Designing an antibody Fv against an Impact N-terminal domain-containing protein

A loop lysine, with a glutamate on the neighbouring strand, is the landmark of this site on the Impact N-terminal domain-containing protein. Around it lie a strand surface with hydrophobic side chains and a glycine-rich loop. The structures and binding effects described here all come from prediction, with nothing measured.

Target: MSYQTLKHAITARLEIKKSVFIAYAYPVTSREQAMFHVEQLRKQYADARHHCWAYIIGDPNNTTSAGFDDDGEPNGTAGRPILNVLQHKSIGNVIIIVVRYFGGIKLGAGGLTRAYAGSAQAAVDEMTLSPYIPMVQAQILAEFATEAQCRYIVESLGGSIDDVDYSKQVILTVTLAEANVDRLKERLAMDGRVLESP

Starting Fv: VH: QVQLVQSGAEVKKPGASVKVSCKASGYTSTEYRFHWVRQAPGQGLEWMGETPAPVDFTTYNEKFKGKATMTRDTSTSTAYMELSSLRSEDTAVYYCTIQILDENNVPYWGQGTLVTVSS VL: DIVMTQTPLSLSVTPGQPASISCRSSQSLLDDDGESILEWYLQKPGQSPKLLIYKASNRFSGVPDRFSGSGSGTGFTLKISRVEAEDVGVYYCFQNTDTPATFGGGTKLEIK

Structure prediction before any mutation:
Amino acid sequence: MSYQTLKHAITARLEIKKSVFIAYAYPVTSREQAMFHVEQLRKQYADARHHCWAYIIGDPNNTTSAGFDDDGEPNGTAGRPILNVLQHKSIGNVIIIVVRYFGGIKLGAGGLTRAYAGSAQAAVDEMTLSPYIPMVQAQILAEFATEAQCRYIVESLGGSIDDVDYSKQVILTVTLAEANVDRLKERLAMDGRVLESP
Amino acid sequence: QVQLVQSGAEVKKPGASVKVSCKASGYTSTEYRFHWVRQAPGQGLEWMGETPAPVDFTTYNEKFKGKATMTRDTSTSTAYMELSSLRSEDTAVYYCTIQILDENNVPYWGQGTLVTVSS
Amino acid sequence: DIVMTQTPLSLSVTPGQPASISCRSSQSLLDDDGESILEWYLQKPGQSPKLLIYKASNRFSGVPDRFSGSGSGTGFTLKISRVEAEDVGVYYCFQNTDTPATFGGGTKLEIK
């Protein structure tokens, strides 16, 4: 299913009850990439008491590819609030890391929950997002006489031609939105046939 | 013990600028906050802004945005406040304070710097 | 902005008599632990302000025990059980829970 993805890294800074929160967001496609950013920020902000985070890999509605950490804040007051913002906004392939410097006023569990959610929201407000549409690769068997029509149909559905193999027949390797595969099959009709994967 | 020593008194003409320094010593913590406070002749105390460490996140009283620029140098434990486009109503004693961020978070005060603006 | 209102504006006290100064904030000064983040200062003539009380009721190191602070939330009182000549000056309450930080208008204490 489609969801929003982050185009480039961003940062946002805010103060809540004299504490300073510095939120970073990075596009990531794996837990390893997400944890790399956490480690880099731990080094850069070694003097901060807390480096809290949440990530989502892939679809934000599938929590099996998500994680969070409170990094010394009271349980459930930092990482989960950040994760909830990402899920509510339907943003995937992202990590948000919030670095906190204590300012002399204790926030308590409720105050911290609101502060970390607010910090994540401030980062979201700075994001440049683009839709991520699930894509699939398919092969189309065509005749030499029908190749042009097959190319036209693929392109009219927003697809791209990745490769062409010319032998006794034409095999087009194409990429298109998963949601358009059935429509591709219908429009090809007798001009070409989508091959089954081996 | 924590001590703050401010730069000496200044006499300036309208339109000039002045930079007040505040050197702090007698502490080992890296987590602290400098504050600046103004007191015009015969008047009360007025908070101008603050500059924390280790994070550089200066916050100004809106009244002094554009008038004051606050900085600090952690390597020398020194805070600075620059006042621009001075006017006669900027004549005041300017205090710095340092708040060491620990369990008590109590501030220590400098001796004050008199800035006199006269034509 | 949080307004800090001190009363009285001035008072004259016979040495050895008690004194009481009030400060009211326009908003609560409570943190999430139930502490009121309020400070009291004394500025003696020709001197910088000196901290007397922090967190509404805690005496700063070296402050005589004749000084006491009380109150919570929005209403606070500084009491001097027996005023001495060295207590002359202007007393200020102060909050830094929200930006801008603000002082009360001051209360001048004099000896009769």

Numbering is sequential along each chain. Binder residues are marked heavy or light, and unmarked residues are the target's. Each variant is built on the baseline, the best design so far, and compared with it.

The first variant is heavy R33→K + heavy F57→W + light D32→W. The arginine hydrogen-bonds to the K18 and G103 backbones, the phenylalanine lies on R13, L14, E15 and V20, and the aspartate packs on L107 and G108, bonding to the G108 backbone. My annotation: probably a worse binder, so the baseline stays. Both heavy swaps preserve their contacts, while light W32 reaches K106 but loses the hydrogen bond. That loss may be the cost, though the swaps can't be separated.

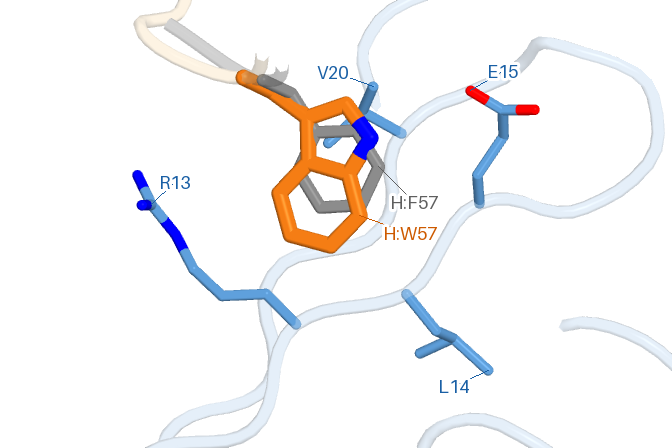
Heavy F57→W beside R13, L14, E15 and V20, with the old side chain gray, the new one orange and target residues blue. Each close-up shows one of several predicted models, with close polar atoms joined by dashes; some don't hold up in repeat predictions, and the text doesn't count them.

Next is heavy R33→L + heavy L101→P + light D32→L, replacing both of those backbone-bonding residues and a leucine resting on G103. The predicted interaction loses a great deal of strength against the baseline. No reliable bound arrangement emerges. Leucine side chains cannot hydrogen-bond and proline may distort CDR-H3, so any of these could contribute.

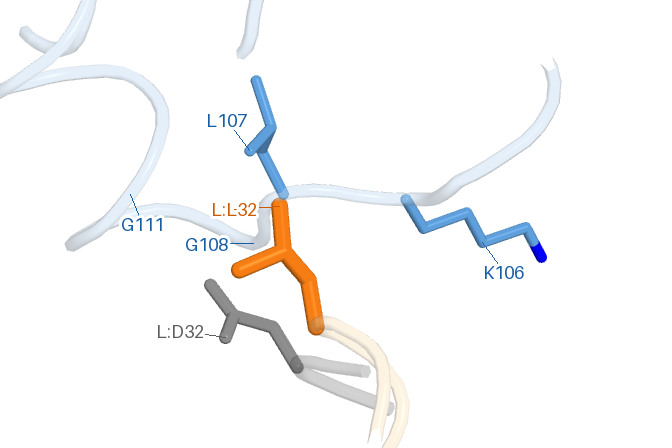
Light D32→L, laid onto the earlier design's pose, near K106, L107, G108 and G111.

Light T97→I changes a CDR-L3 threonine that sits against I105. With this swap, affinity will probably increase, and it becomes the baseline. The isoleucine still touches I105, and heavy R33 now also packs on K18. Trading a hydroxyl for more hydrocarbon likely suits the nonpolar neighbour while preserving the branched shape.

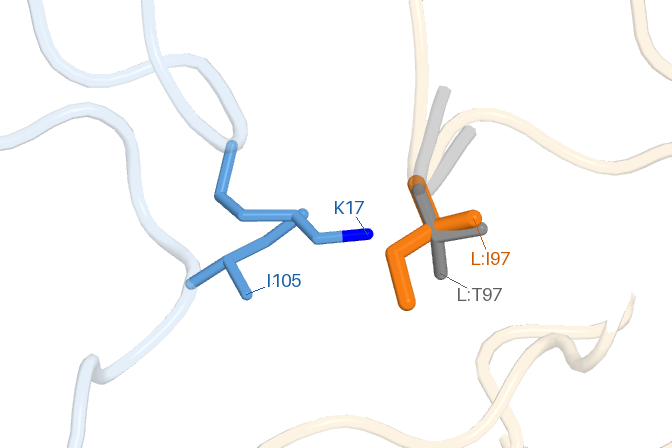
Light T97→I with K17 and I105.

In heavy V55→H + heavy D56→W + light T99→D, the outgoing valine touches V20 and Y101, the aspartate's backbone bonds to R13, and the threonine hydrogen-bonds to E15 and K18. Predicted call: greatly reduces binding. Heavy H55 meets Y45 and Y101, and heavy W56 meets V20 and I22, but heavy P54 loses its packing and heavy F57 leaves V20. Light D99 forms a salt bridge with K18 while sitting near the like-charged E15. Displacement of CDR-H2 and charge repulsion are both plausible causes.

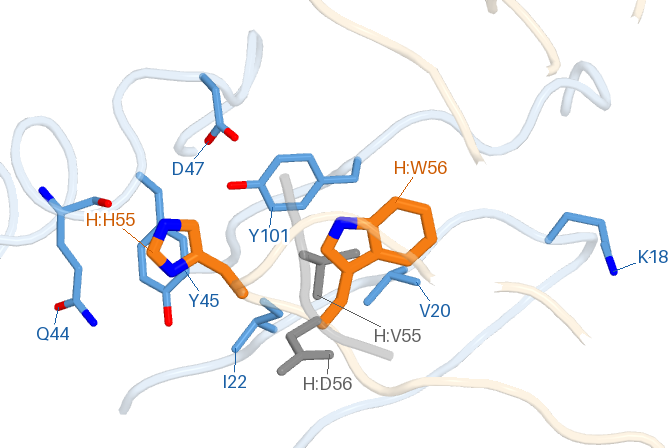
Heavy V55→H + heavy D56→W, with the old binder laid onto the new pose, among K18, V20, I22, Q44, Y45, D47 and Y101.

Now take heavy R33→K + heavy P52→L + heavy P54→A. The arginine holds the K18 and G103 backbones, heavy P52 has no steady contact, and heavy P54 rests on D47 and Y101. This is probably a better binder, and all three swaps carry forward. The lysine keeps the backbone bonds, heavy L52 reaches V20 and Y101, and heavy A54 retains Y101. Heavy V55 trades V20 for I22 and Y45, taking over the backbone bond to R13 from heavy D56. Removing the prolines may let CDR-H2 settle onto this hydrophobic surface, though the credit belongs to the set.

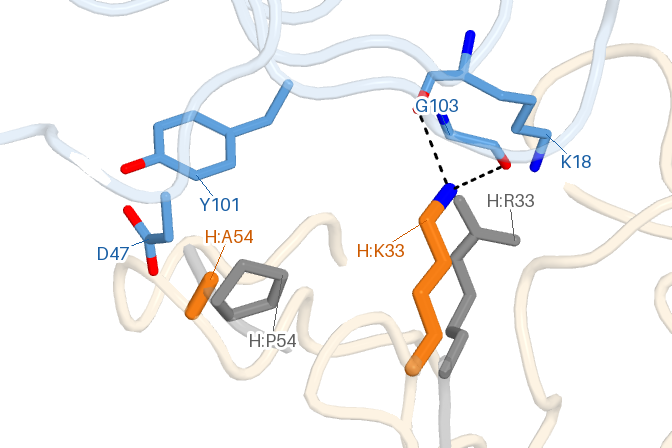
Heavy R33→K + heavy P54→A with K18, D47, Y101 and G103.

Heavy L101→V shortens a side chain that now touches F102 and G103. The modelled interaction keeps about the strength of the baseline, so leucine stays. Valine reaches the same residues, suggesting the extra length adds little.

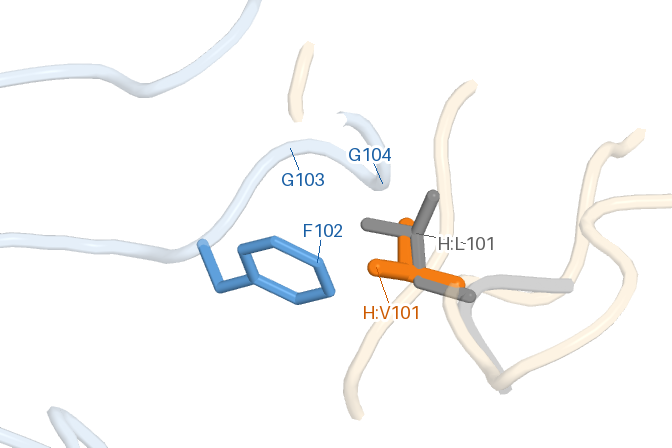
Heavy L101→V beside F102, G103 and G104.

Heavy E31→L + heavy F34→L + heavy A53→V replaces a glutamate salt-bridged to R49 and two residues without steady target contacts. Affinity is expected to rise, making this the new baseline. Heavy L31 packs on D47 and Y101, and heavy T30 gains a hydrogen bond to D47. Covering the tyrosine may be worth more than an exposed salt bridge. The other two positions still make no steady contact, but could matter by shaping the loops.

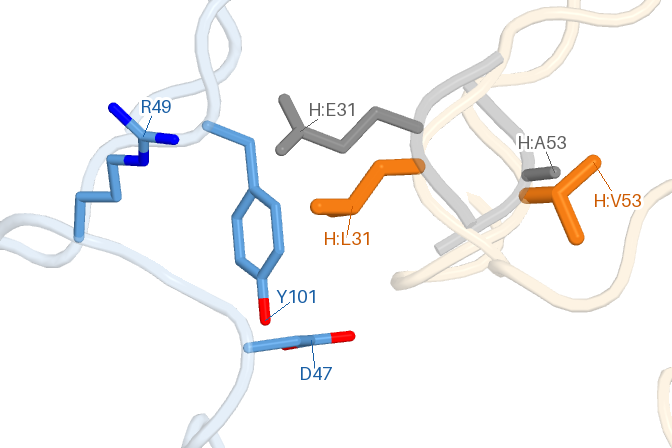
Heavy E31→L + heavy A53→V with D47, R49 and Y101.

Heavy E50→Y + heavy T59→Y + light T99→Y alters the polar cluster. The glutamate pairs with K18 near E15, heavy T59 packs and hydrogen-bonds at E15, and light T99 bonds to both. The prediction is much weaker binding, and the baseline holds. The model cannot place this variant with confidence. The rings probably crowd the cluster, and the charge partner for K18 is gone.

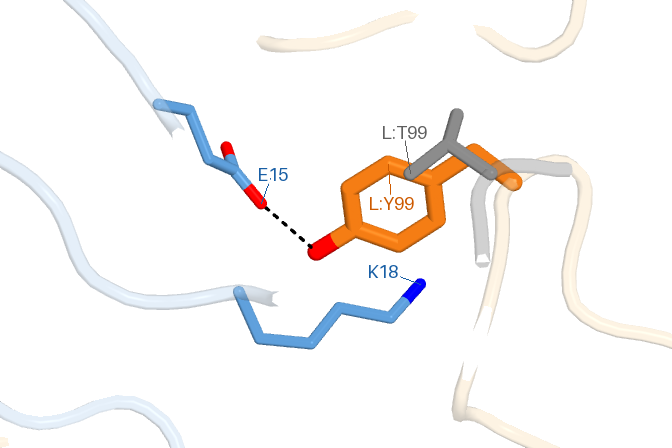
Light T99→Y with E15 and K18.

Heavy F57→I, on its own, replaces the ring spanning R13, L14, E15 and V20. That is probably a worse binder, so phenylalanine remains. Isoleucine touches only R13 and V20, heavy L52 loses Y101, and heavy K33 loses its bond to the K18 backbone. Heavy K33 and light K55 also end up near the like charges of K18 and K106, respectively. A broad, flat side chain seems to cover this strand better and steady its neighbours.

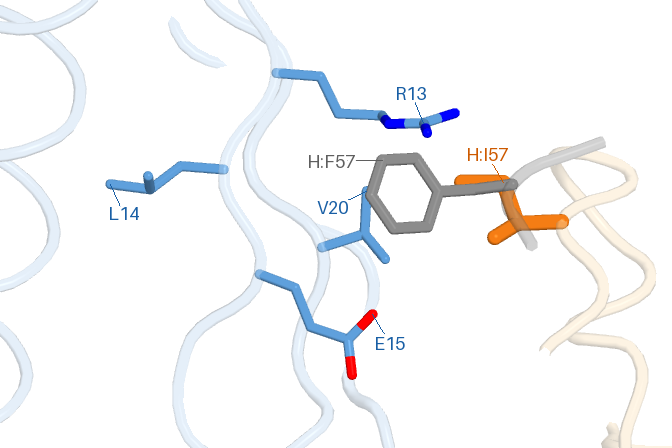
Heavy F57→I against R13, L14, E15 and V20.

Heavy A54→R puts a long, positive side chain where alanine touches Y101. The computed interaction is about as strong as the baseline's, and alanine is kept. Arginine retains Y101 and adds a salt bridge with D47 and a hydrogen bond to the Q44 backbone, while heavy L31 loses D47. That loss, plus the cost of desolvating and immobilising arginine, may cancel the gains.

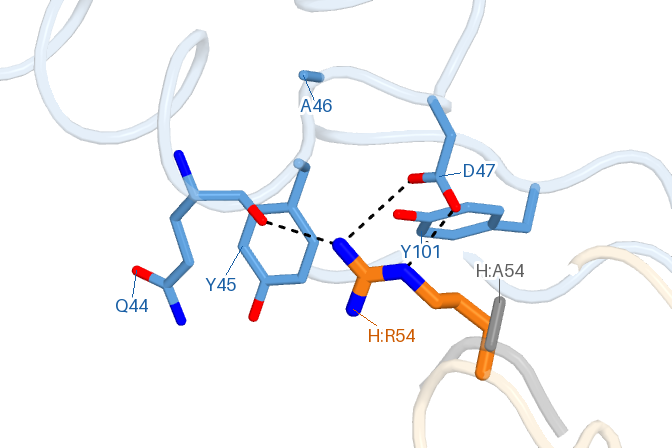
Heavy A54→R among Q44, Y45, A46, D47 and Y101.

With heavy K33→Q + heavy D56→S + light N96→E, out go the lysine bonded to the K18 and G103 backbones, an aspartate that only grazes R13, and an asparagine hydrogen-bonded to K18. Affinity will probably fall sharply, so none is adopted. There is no dependable pose to inspect. Glutamine may be a poorer backbone partner, and another acid could overload the region around heavy E50 and the target's E15.

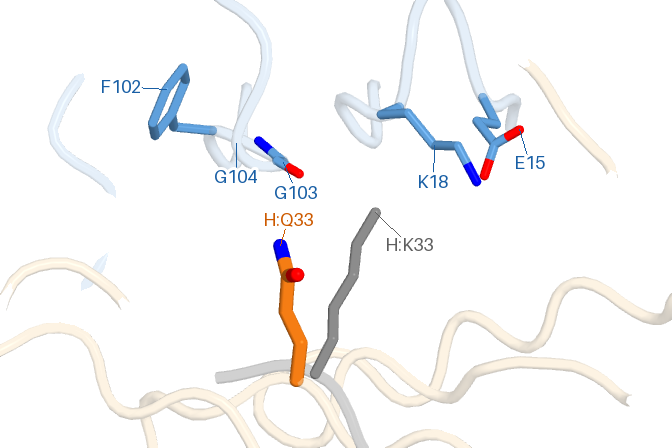
Heavy K33→Q, laid onto the earlier design's pose, with E15, K18, F102, G103 and G104.

Heavy E50→R + heavy F57→I + light T99→P replaces the salt-bridge partner of K18, the ring on the strand, and the hydroxyl linking E15 and K18. The predicted call is a large drop in binding, leaving the baseline unchanged. No convincing complex is found. The isoleucine is already unfavourable alone, arginine would likely repel K18, and proline has no hydroxyl to offer.

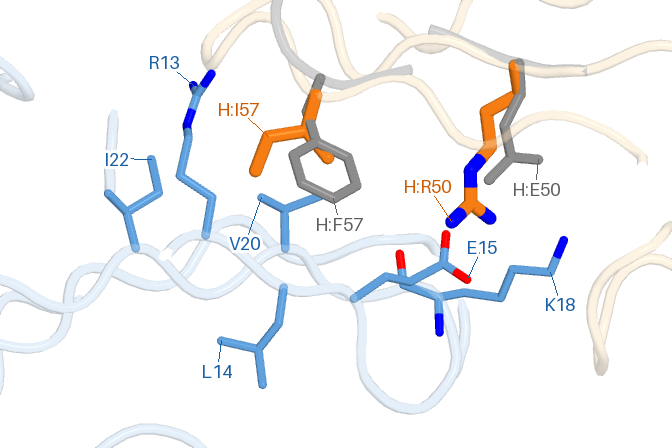
Heavy F57→I + heavy E50→R, laid onto the earlier design's pose, with R13, L14, E15, K18, V20 and I22.

Heavy T59→S removes a methyl group from a residue that packs and hydrogen-bonds at E15. It is probably a neutral change, and threonine stays. Serine keeps the bond without the packing, and light D32 gains a backbone-to-backbone bond with K106. The hydroxyl appears to be the useful part.

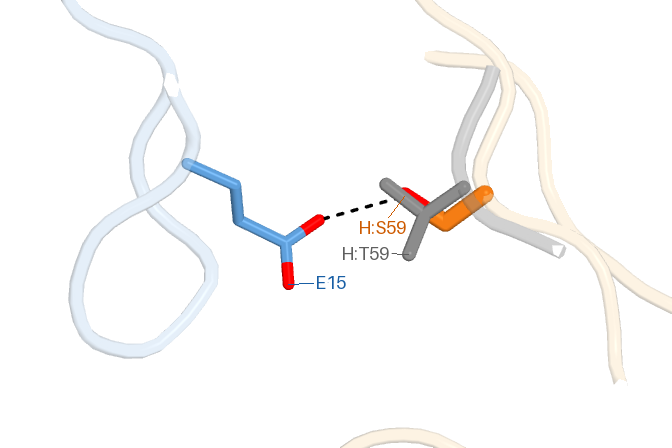
Heavy T59→S next to E15.

Heavy T30→K + heavy A54→F + light T99→Q changes the hydrogen bond to D47, the small contact on Y101, and the link to E15 and K18. The interaction is predicted to be far weaker than the baseline's, so these are dropped. Heavy K30 has no steady contact, heavy F54 only brushes D47, and light Q99 bonds to E15 but misses K18. Packing of heavy T59 on E15 and light D32 on G108 also disappears. The longer side chains seem to fit poorly, though no single one can be blamed.

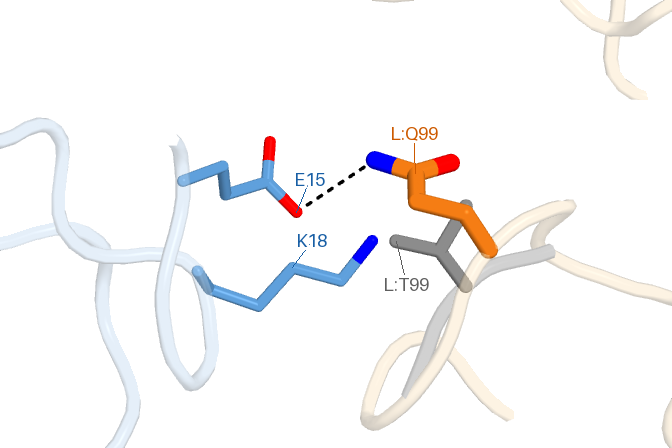
Light T99→Q with E15 and K18.

The best design overall combines light T97→I with heavy E31→L + R33→K + F34→L + P52→L + A53→V + P54→A. It is predicted to bind far better than the start, with a confidently modelled interface.

Final Fv: VH: QVQLVQSGAEVKKPGASVKVSCKASGYTSTLYKLHWVRQAPGQGLEWMGETLVAVDFTTYNEKFKGKATMTRDTSTSTAYMELSSLRSEDTAVYYCTIQILDENNVPYWGQGTLVTVSS VL: DIVMTQTPLSLSVTPGQPASISCRSSQSLLDDDGESILEWYLQKPGQSPKLLIYKASNRFSGVPDRFSGSGSGTGFTLKISRVEAEDVGVYYCFQNIDTPATFGGGTKLEIK

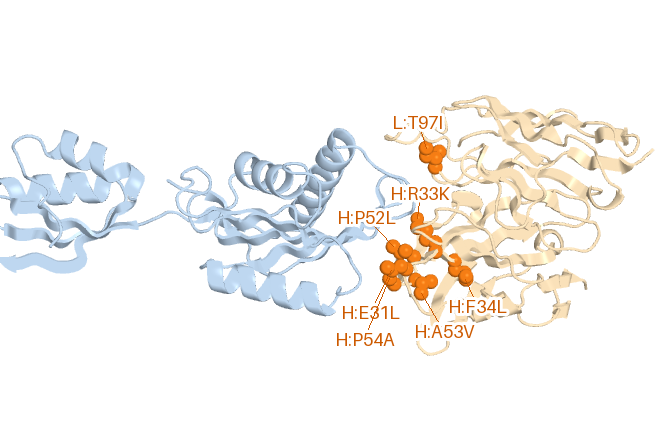
The whole final complex, with the target pale blue, the binder pale orange and side chains that differ from the start as orange spheres.

For this target, the predictions favor a compact polar cluster flanked by hydrophobic packing. K18 is met by an acid at heavy 50 and small, neutral hydrogen-bonding side chains at light 96 and 99, while E15 takes a hydroxyl at heavy 59. Lysine or arginine at heavy 33 and aspartate at light 32 engage the loop backbones.

The surface around V20, I22, Y45 and Y101 suits aliphatic residues at heavy 31, 52 and 55, with heavy T30 bonding to D47 alongside. The single swaps favor phenylalanine over isoleucine at heavy 57 and isoleucine over threonine at light 97, against I105. Heavy 54 accepts alanine or arginine, and heavy 101 leucine or valine.

The changes to avoid are bulk or altered charge around K18 and E15, and loss of the backbone hydrogen bonds. Every variant replacing heavy E50 or light T99 is predicted to bind far worse, though each carries other swaps too.